# Tuning a minibinder against a Streptomyces single-stranded DNA-binding protein

The target is a single-stranded DNA-binding protein from Streptomyces: MVGETVVTVVGNLTDDPEIRTTPSGDAVTHFTVASTPRTFDRQSNEWRDADTLFLRCSAWRQTAEHVARSLARGTRVIVQGRLHQRTYENKEGEKRTVIELEALEVGPSLRYADAAVGRISHSGAPGGTLFDTASSTPDETRGDLDGEKSAPRSPTHPF

The starting minibinder is: SDELLVKRVIRKYRKNPDEFINYIWQIGHEYKEDIEALEKILEAMKKEKMWKQYVKDFKEDLEKAKRWLEAKKQ

Computed backbone of the complex, before any changes:
Amino acid sequence: MVGETVVTVVGNLTDDPEIRTTPSGDAVTHFTVASTPRTFDRQSNEWRDADTLFLRCSAWRQTAEHVARSLARGTRVIVQGRLHQRTYENKEGEKRTVIELEALEVGPSLRYADAAVGRISHSGAPGGTLFDTASSTPDETRGDLDGEKSAPRSPTHPF
Amino acid sequence: SDELLVKRVIRKYRKNPDEFINYIWQIGHEYKEDIEALEKILEAMKKEKMWKQYVKDFKEDLEKAKRWLEAKKQ
């Protein structure tokens, strides 16, 4: 491919990642990152939140499995990937265009949380405890950037 | 006509499994508050005999969408 666009996005997961398997046996995981940049407002001499970017992401194969095991709703992540424009036809026959990020690299952000790296082994000892601090500690002052995380009473968004 | 259109779209993706999983995810986002639309899509997937795991996954997502929408109203 020539002319692909690679970007890096930092933000928080809006929902738990959803892993699925294709008929060929490939894993794919979908997740959405909410990224809210800050801008300097010279009139107030203060930093302000800009509009939030919600970027739909996919990860494939081994990366998909690691994302699904390691990250959860609210986790702050760094995602580097290829931007894709997808066009699909909806139920009414209308063409829709969406921008999606196909992840090349995904990792937890350590700006506000600790993380421990676990090795995935065949014996099934994943580092389930490795992300308890990162996922269970809402140390980010804006971990609820989209407002959906004010309470865990809302069910996880199904898509 | 609407039923025929949904069948045509689903049949297109039947031969492209990687594209179908992305399509279903996009459609779920678009109709997340329209349970009737999601049910029509599920029924078309069944009629077109899509791979059983896809039908199962979409059915589970539809049930989550119902619960999500009910919780949002409260």
């Amino acid at each position: 491919m020539v002319g692909e666009t690679v970007v890096t996005v930092v933000g928080n997961l809006t929902d738990d990642p959803e892993i699925r398997t294709t008929p060929s046996g490939d894993a794919v995981t979908h997740f959405t990152v909410a990224s809210t940049p800050r801008t300097f407002d010279r009139q107030s001499n203060e930093w302000r939140d800009a509009d939030t970017l919600f970027l739909r992401c996919s990860a494939w194969r081994q990366t998909a499995e690691h994302v699904a095991r390691s990250l959860a709703r609210g986790t702050r992540v760094i995602v580097q990937g290829r931007l894709h424009q997808r066009t699909y036809e909806n139920k009414e026959g209308e063409k829709r265009t969406v921008i999606e990020l196909e992840a090349l690299e995904v990792g937890p952000s350590l700006r506000y949380a600790d993380a421990a790296v676990g090795r995935i082994s065949h014996s099934g000892a994943p580092g389930g405890t490795l992300f308890d601090t990162a996922s269970s500690t809402p140390d980010e002052t804006r971990g609820d950037l989209d407002g959906e995380k004010s309470a865990p009473r809302s069910p996880t968004h199904p898509f | 006509s609407d039923e025929l259109l949904v069948k045509r779209v689903i049949r297109k993706y039947r031969k492209n499994p990687d594209e179908f999983i992305n399509y279903i995810w996009q459609i779920g986002h678009e109709y997340k508050e329209d349970i009737e639309a999601l049910e029509k899509i599920l029924e078309a997937m069944k009629k077109e005999k899509m791979w059983k795991q896809y039908v199962k996954d979409f059915k589970e997502d539809l049930e989550k969408a119902k619960r999500w929408l009910e919780a949002k109203k409260q």

Every structure described here is a computed model of the two proteins together, and every binding outcome is a prediction from those models rather than a measurement.

## 1. What does p.Asp57Gln do in the binder's fourth helix?

The modelled interaction gets much stronger. Binder Asp57 forms a salt bridge with target Arg20, whereas the longer, neutral Gln57 rests against that arginine and hydrogen bonds to the backbone of target Thr21. An amide can donate a hydrogen bond where a charged carboxylate cannot, which may suit this strand of the target. Elsewhere, binder Ile21 gains contact with target His30, and the backbone of binder Trp25 bonds to target Arg56. This mutant becomes the parent sequence.

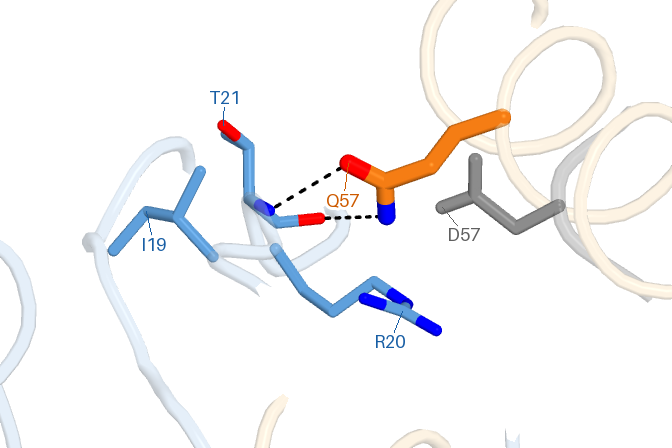
Binder p.Asp57Gln beside target Arg20 and Thr21, with the old side chain in gray, the new one in orange and target residues in blue. Throughout, dashed lines are the polar contacts of just the one model drawn; only those that persist from model to model count as bonds in the text.

## 2. How does the binder take two tyrosines, p.Gln26Tyr + p.Gln57Tyr?

The predicted interaction is far weaker. In the parent sequence, Gln26 in the second helix lies against target Tyr88 and hydrogen bonds to target Glu100. Both glutamines give way to bulky rings, and the mutant cannot be placed reliably on the target, so there are no contacts to show which substitution is responsible.

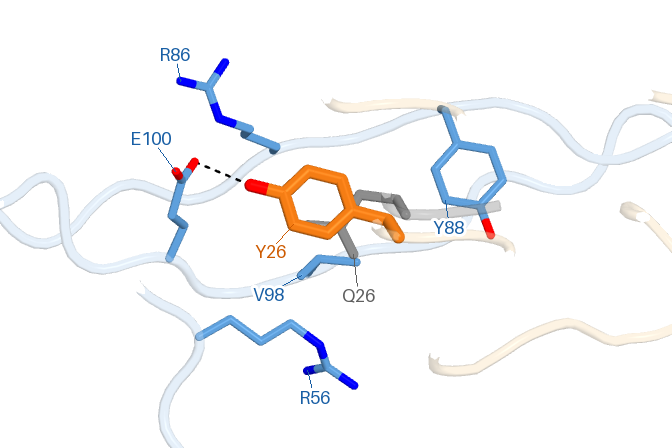
Binder p.Gln26Tyr among target Arg56, Arg86, Tyr88, Val98 and Glu100.

## 3. What comes of p.Gln26Tyr + p.His29Trp?

This pair weakens the modelled interaction sharply. Binder Tyr26 keeps the bond to target Glu100 and touches target Arg86, Tyr88 and Val98. About a helical turn away, binder Trp29 still leans on target Arg56 but lacks the hydrogen bond that histidine makes to it. That missing bond may matter, although the two substitutions cannot be separated here.

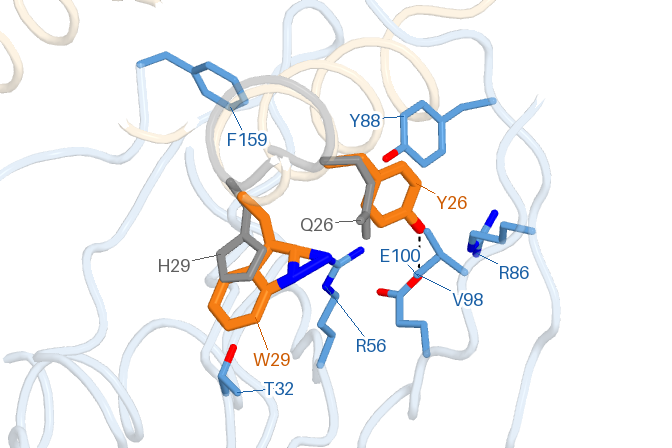
Binder p.Gln26Tyr + p.His29Trp with target Arg56, Arg86, Tyr88, Val98 and Glu100.

## 4. Where does p.Ile21Gln + p.His29Tyr lead?

It leads to a much weaker modelled interaction. Binder Ile21 normally nestles against target Thr22, Val28 and His30, and glutamine puts a polar amide in place of that hydrocarbon. Tyrosine replaces the binder histidine that bonds to target Arg56. Either change could be costly, but the mutant's position is too uncertain to tell.

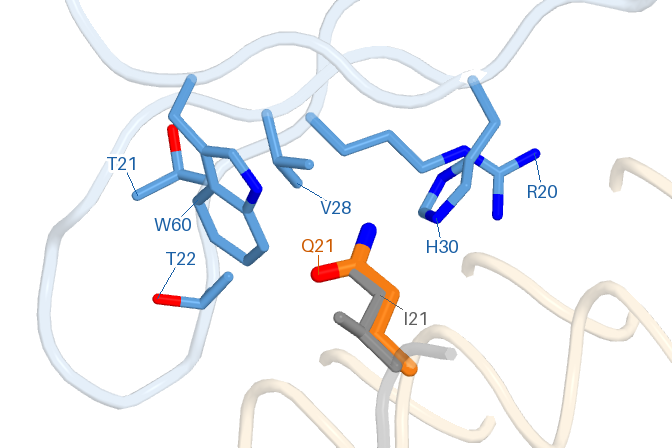
Binder p.Ile21Gln near target Thr22, Val28 and His30.

## 5. What happens with smaller side chains, p.Tyr54Ser + p.Gln57Gly?

Predicted binding falls steeply. Binder Tyr54 rests on target Pro23, while serine finds no lasting partner. Binder Gly57 only grazes target Arg20 and loses the bond to the backbone of target Thr21. The binder shifts, and its N terminus picks up contacts with target Lys91, but these apparently do not make up for what is lost.

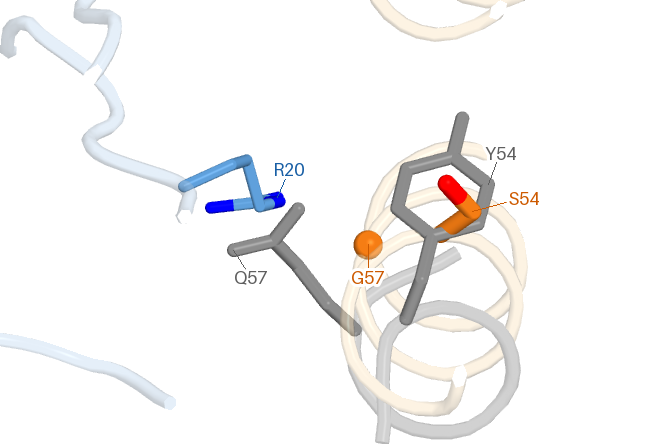
Binder p.Tyr54Ser + p.Gln57Gly with target Arg20, the old binder overlaid on the new pose.

## 6. How does p.Ile21Gln + p.Ile27Ser fare?

The interaction is far weaker in the model, which finds no dependable arrangement for the complex. In the parent sequence, Ile27 sits against target Tyr88 and Asn90, while Ile21 covers the patch around target Val28. Making both polar plausibly removes useful hydrophobic packing from the second helix, though the share of each is unknown.

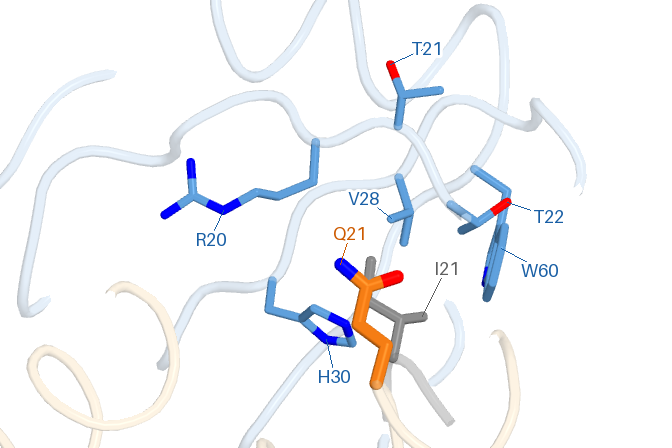
Binder p.Ile21Gln with target Arg20, Thr22, Val28 and His30.

## 7. What is the effect of two methionines, p.Lys64Met + p.Ala65Met?

They make the modelled interaction much weaker. Binder Lys64 forms a salt bridge with target Glu18, despite sitting near the like charge of target Arg20, and both binder positions touch target Pro158. Methionine cannot keep the bridge, and it needs more room than alanine. Both explanations are tentative because the mutant has no trustworthy placement.

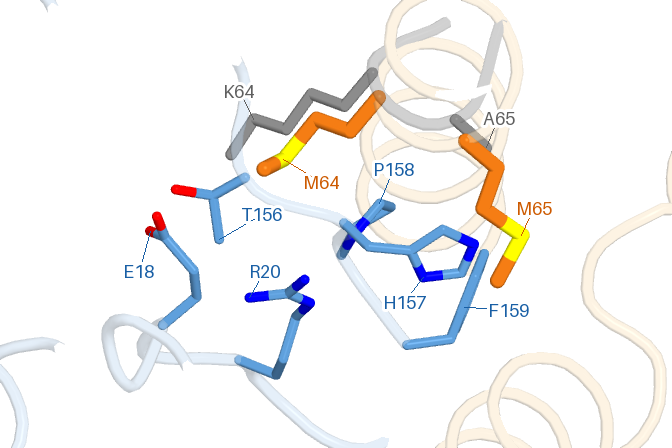
Binder p.Lys64Met + p.Ala65Met, overlaid on the earlier pose, near target Glu18, Arg20 and Pro158.

## 8. What does p.His29Trp do alone?

By itself it greatly weakens the predicted interaction. Binder Trp29 touches target Arg56 and Phe159, but again lacks histidine's hydrogen bond to the arginine. Contacts rearrange further off as well, with binder Ile21 leaving target Thr22 and binder Ile24 leaving target Phe159. The larger ring seems a poor trade for a compact polar one.

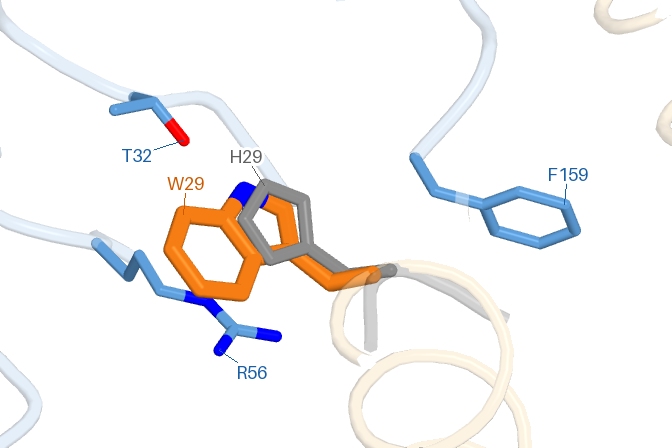
Binder p.His29Trp beside target Thr32, Arg56 and Phe159.

## 9. How do the neighbouring substitutions p.Gln26Tyr + p.Ile27Leu behave?

Together they leave the modelled interaction far weaker. Both original binder residues touch target Tyr88. Leucine is about as hydrophobic as isoleucine but branches differently, so the pair reshapes the surface offered to that ring. Without a reliable complex, the contacts cannot explain the loss.

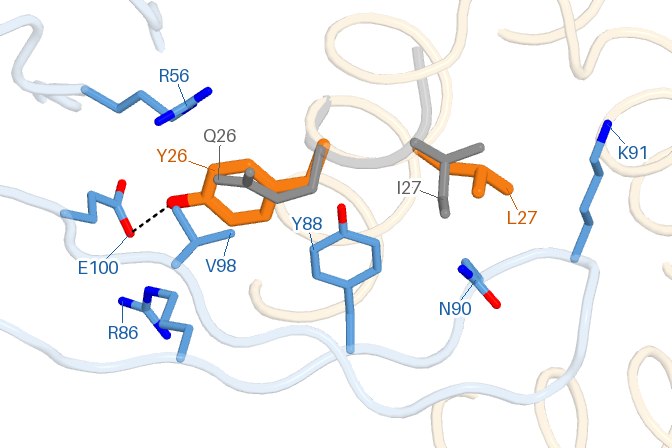
Binder p.Gln26Tyr + p.Ile27Leu with target Tyr88, Asn90, Val98 and Glu100.

## 10. What follows from p.Ile21Arg + p.Trp68Thr?

A large drop in predicted binding follows, and the binder's position becomes uncertain. Arginine brings a long, charged side chain to the spot where binder Ile21 meets target Val28. Threonine removes the broad ring that binder Trp68 lays against target His157. Every polar replacement of Ile21 so far has fared badly, but always alongside another substitution.

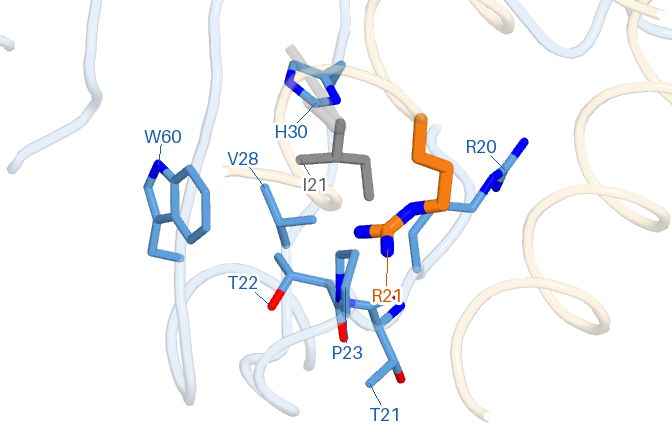
Binder p.Ile21Arg, overlaid on the earlier pose, among target Arg20, Thr22, Val28 and His30.

## 11. What does p.Gln26Tyr do alone?

In this parent sequence, it makes the modelled interaction much weaker. The local contacts do not explain why: binder Tyr26 keeps target Tyr88 and Glu100 as partners and adds target Arg86 and Val98. The cost may lie elsewhere along the helix, since binder Ile21 loses target His30, binder Ile24 loses target Phe159, and the backbone of binder Trp25 lets go of target Arg56. These are the same contacts that arrive with p.Asp57Gln.

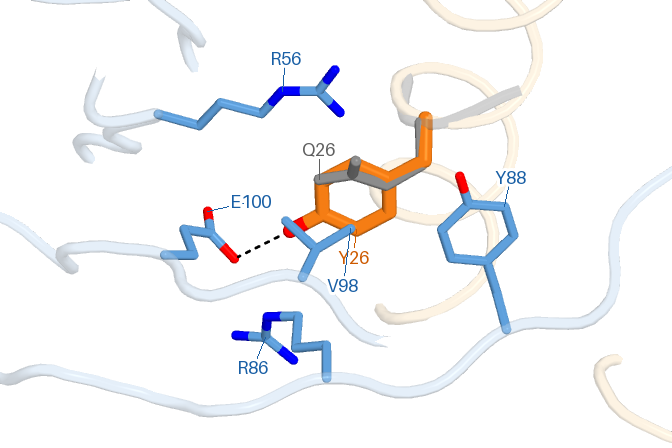
Binder p.Gln26Tyr beside target Arg86, Tyr88, Val98 and Glu100.

## 12. How does the complex respond to p.Trp25Thr + p.Gln57Leu?

Its predicted strength drops heavily, and no clear binding arrangement emerges. Binder Trp25 spans target His30, Arg56 and Phe159, a reach that threonine is unlikely to match. Binder Leu57 is similar in size to glutamine, but its side chain cannot hydrogen bond to target Thr21. Either loss could account for the result.

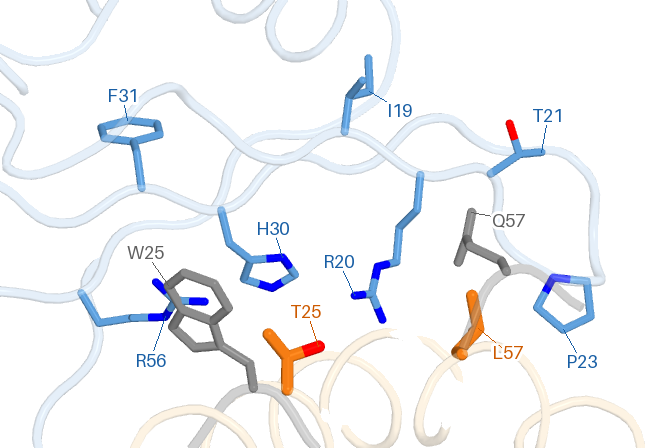
Binder p.Trp25Thr + p.Gln57Leu with target Arg20, Thr21, His30 and Arg56.

## 13. What about p.Leu5Glu + p.Lys32Thr?

The modelled interaction gets far weaker. Binder Leu5, in the first helix, lies against target Lys91, and binder Lys32, in a loop, touches target His157 and bonds to it through the backbone. Glutamate could in principle pair with the target lysine, but the model offers no settled complex in which to check that or to assign the loss.

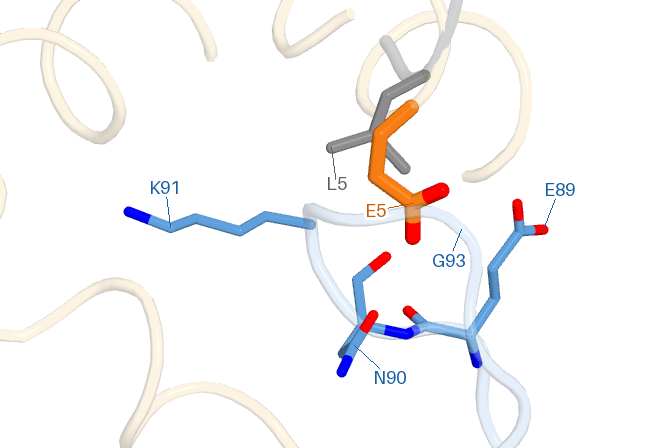
Binder p.Leu5Glu, overlaid on the earlier pose, near target Glu89, Asn90 and Lys91.

## 14. Where does p.Arg8Ile + p.Gln57Tyr lead?

The modelled interaction gets stronger. Binder Ile8 rests against target Glu89, replacing arginine's salt bridge. Binder Tyr57 preserves glutamine's packing on target Arg20 and its bond to the backbone of target Thr21. It also adds a hydrogen bond to that threonine's side chain and, through its own backbone, one to the arginine.

The binder shifts too, bringing its Ser1 and Asp2 to target Lys91, while binder Asp18 trades a bond with target Thr22 for one with the backbone of target Ser24. The gain may come from either substitution or from the new seating. Both are carried into the parent sequence.

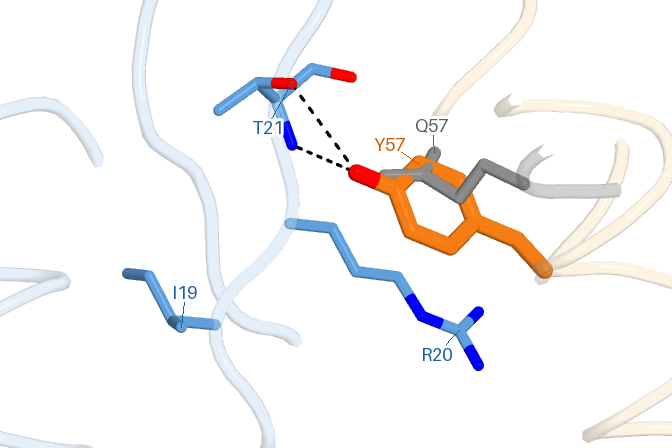
Binder p.Gln57Tyr beside target Ile19, Arg20 and Thr21.

## 15. What does p.Ser1Trp do at the N terminus?

It weakens the predicted interaction severely. Binder Ser1 makes a backbone-to-backbone hydrogen bond with target Lys91. Tryptophan has the same backbone atoms, so its bulk may be what prevents a close approach to this loop, though the mutant is too poorly placed to confirm it.

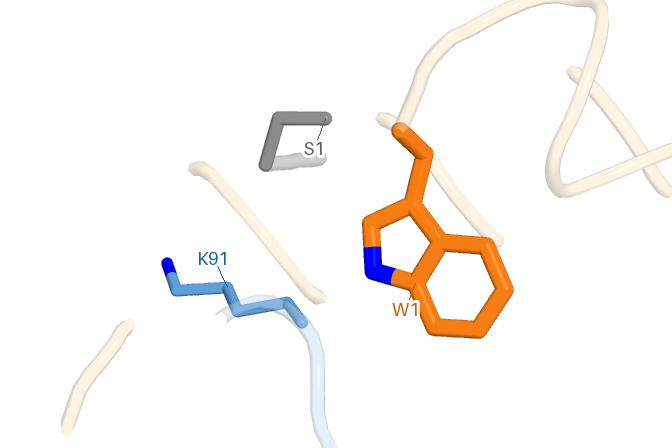
Binder p.Ser1Trp, overlaid on the earlier pose, next to target Lys91.

## 16. How does p.Gln26Tyr + p.Trp51His fare?

This mutant has a stronger modelled interaction and becomes the parent sequence. Binder Tyr26 lies against target Arg56, Tyr88 and Val98, replacing glutamine's hydrogen bond to the arginine with packing. Binder His51 keeps only target Pro23, where tryptophan also covers target Thr21 and Thr22. Meanwhile, binder Ile21 reaches target Thr21, binder Gln53 bonds to the backbone of target Thr22, and binder Arg11 forms a salt bridge with target Glu89.

The same p.Gln26Tyr is very costly in mutant 11. The shifted binder may now accommodate the ring, or the smaller residue at position 51 may let its neighbours settle closer. Neither substitution is tested alone in this background, so the credit belongs to the pair.

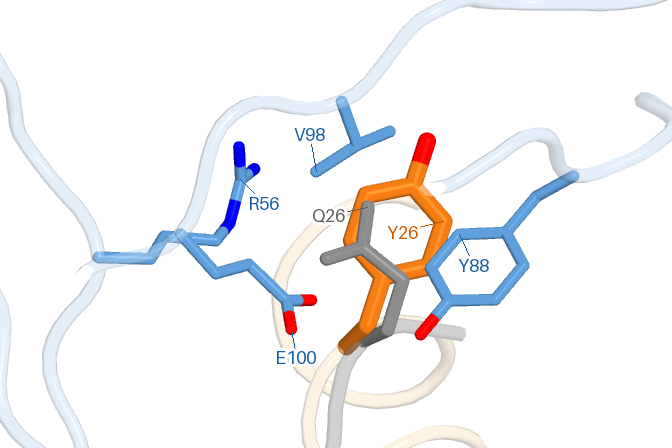
Binder p.Gln26Tyr among target Arg56, Tyr88, Val98 and Glu100.

## 17. What comes of p.Pro17Ile + p.Tyr26Phe?

The modelled interaction is essentially unchanged, and the parent sequence stays. Binder Ile17 makes fuller contact with target Pro23 than proline does. Binder Phe26 keeps target Arg56, Tyr88 and Val98 as partners, suggesting that the ring matters more than the hydroxyl. Other changes may cancel out: binder Glu30 gains target Tyr88, binder Tyr23 loses it, and binder Glu19 loses its salt bridge with target Arg86.

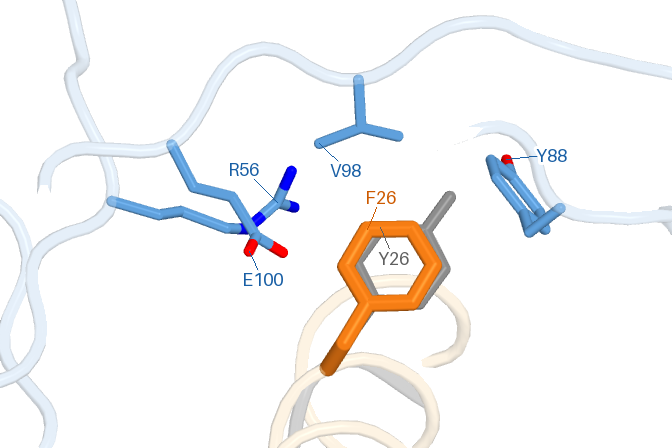
Binder p.Tyr26Phe with target Arg56, Tyr88, Val98 and Glu100.

## What does this target want from a binder?

The best design overall is mutant 16, with a predicted interaction far stronger than the starting design's and a confidently modelled interface. It carries p.Arg8Ile + p.Gln26Tyr + p.Trp51His + p.Asp57Tyr.

Its sequence is: SDELLVKIVIRKYRKNPDEFINYIWYIGHEYKEDIEALEKILEAMKKEKMHKQYVKYFKEDLEKAKRWLEAKKQ

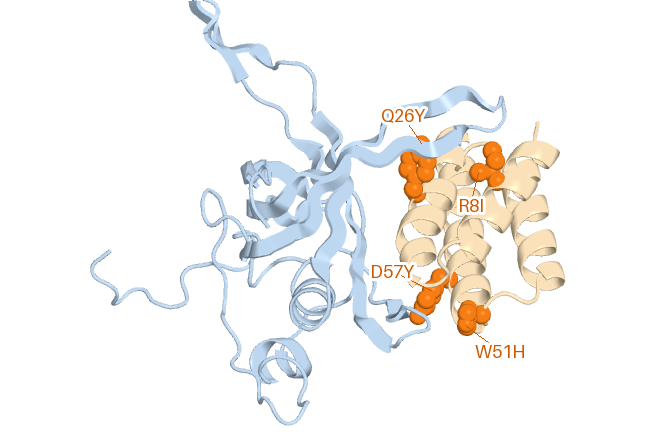
The whole final complex, with the target in pale blue, the binder in pale orange and side chains that differ from the start as orange spheres.

The predictions favor a second helix that lays hydrophobic and aromatic side chains across the target's strands. Binder Ile21 covers target Arg20, Thr21, Thr22 and Val28, while binder Trp25 meets target His30, Phe31 and Arg56. A ring at binder position 26 fits against target Arg56, Tyr88 and Val98, but is favored only in the company of the other retained substitutions.

At binder position 57, the models prefer a neutral side chain that can both lie along target Arg20 and hydrogen bond to the backbone of target Thr21, as glutamine and tyrosine do. Nearby, the rings of binder His51 and Tyr54 cover target Pro23. Complementary charges surround these contacts: binder Asp2 and Asp34 pair with target Lys91, binder Arg11 with target Glu89, binder Glu60 and Asp61 with target Arg20, and binder Lys64 with target Glu18.

The clearest things to avoid, according to single substitutions, are tryptophan at binder position 1 or 29, and Tyr26 without its supporting changes. Paired substitutions argue less directly against making binder position 21 polar or shrinking positions 25, 54 and 57. Throughout, the predictions favor side chains that suit the way the whole binder sits, and extra contacts at one position are no guarantee of that.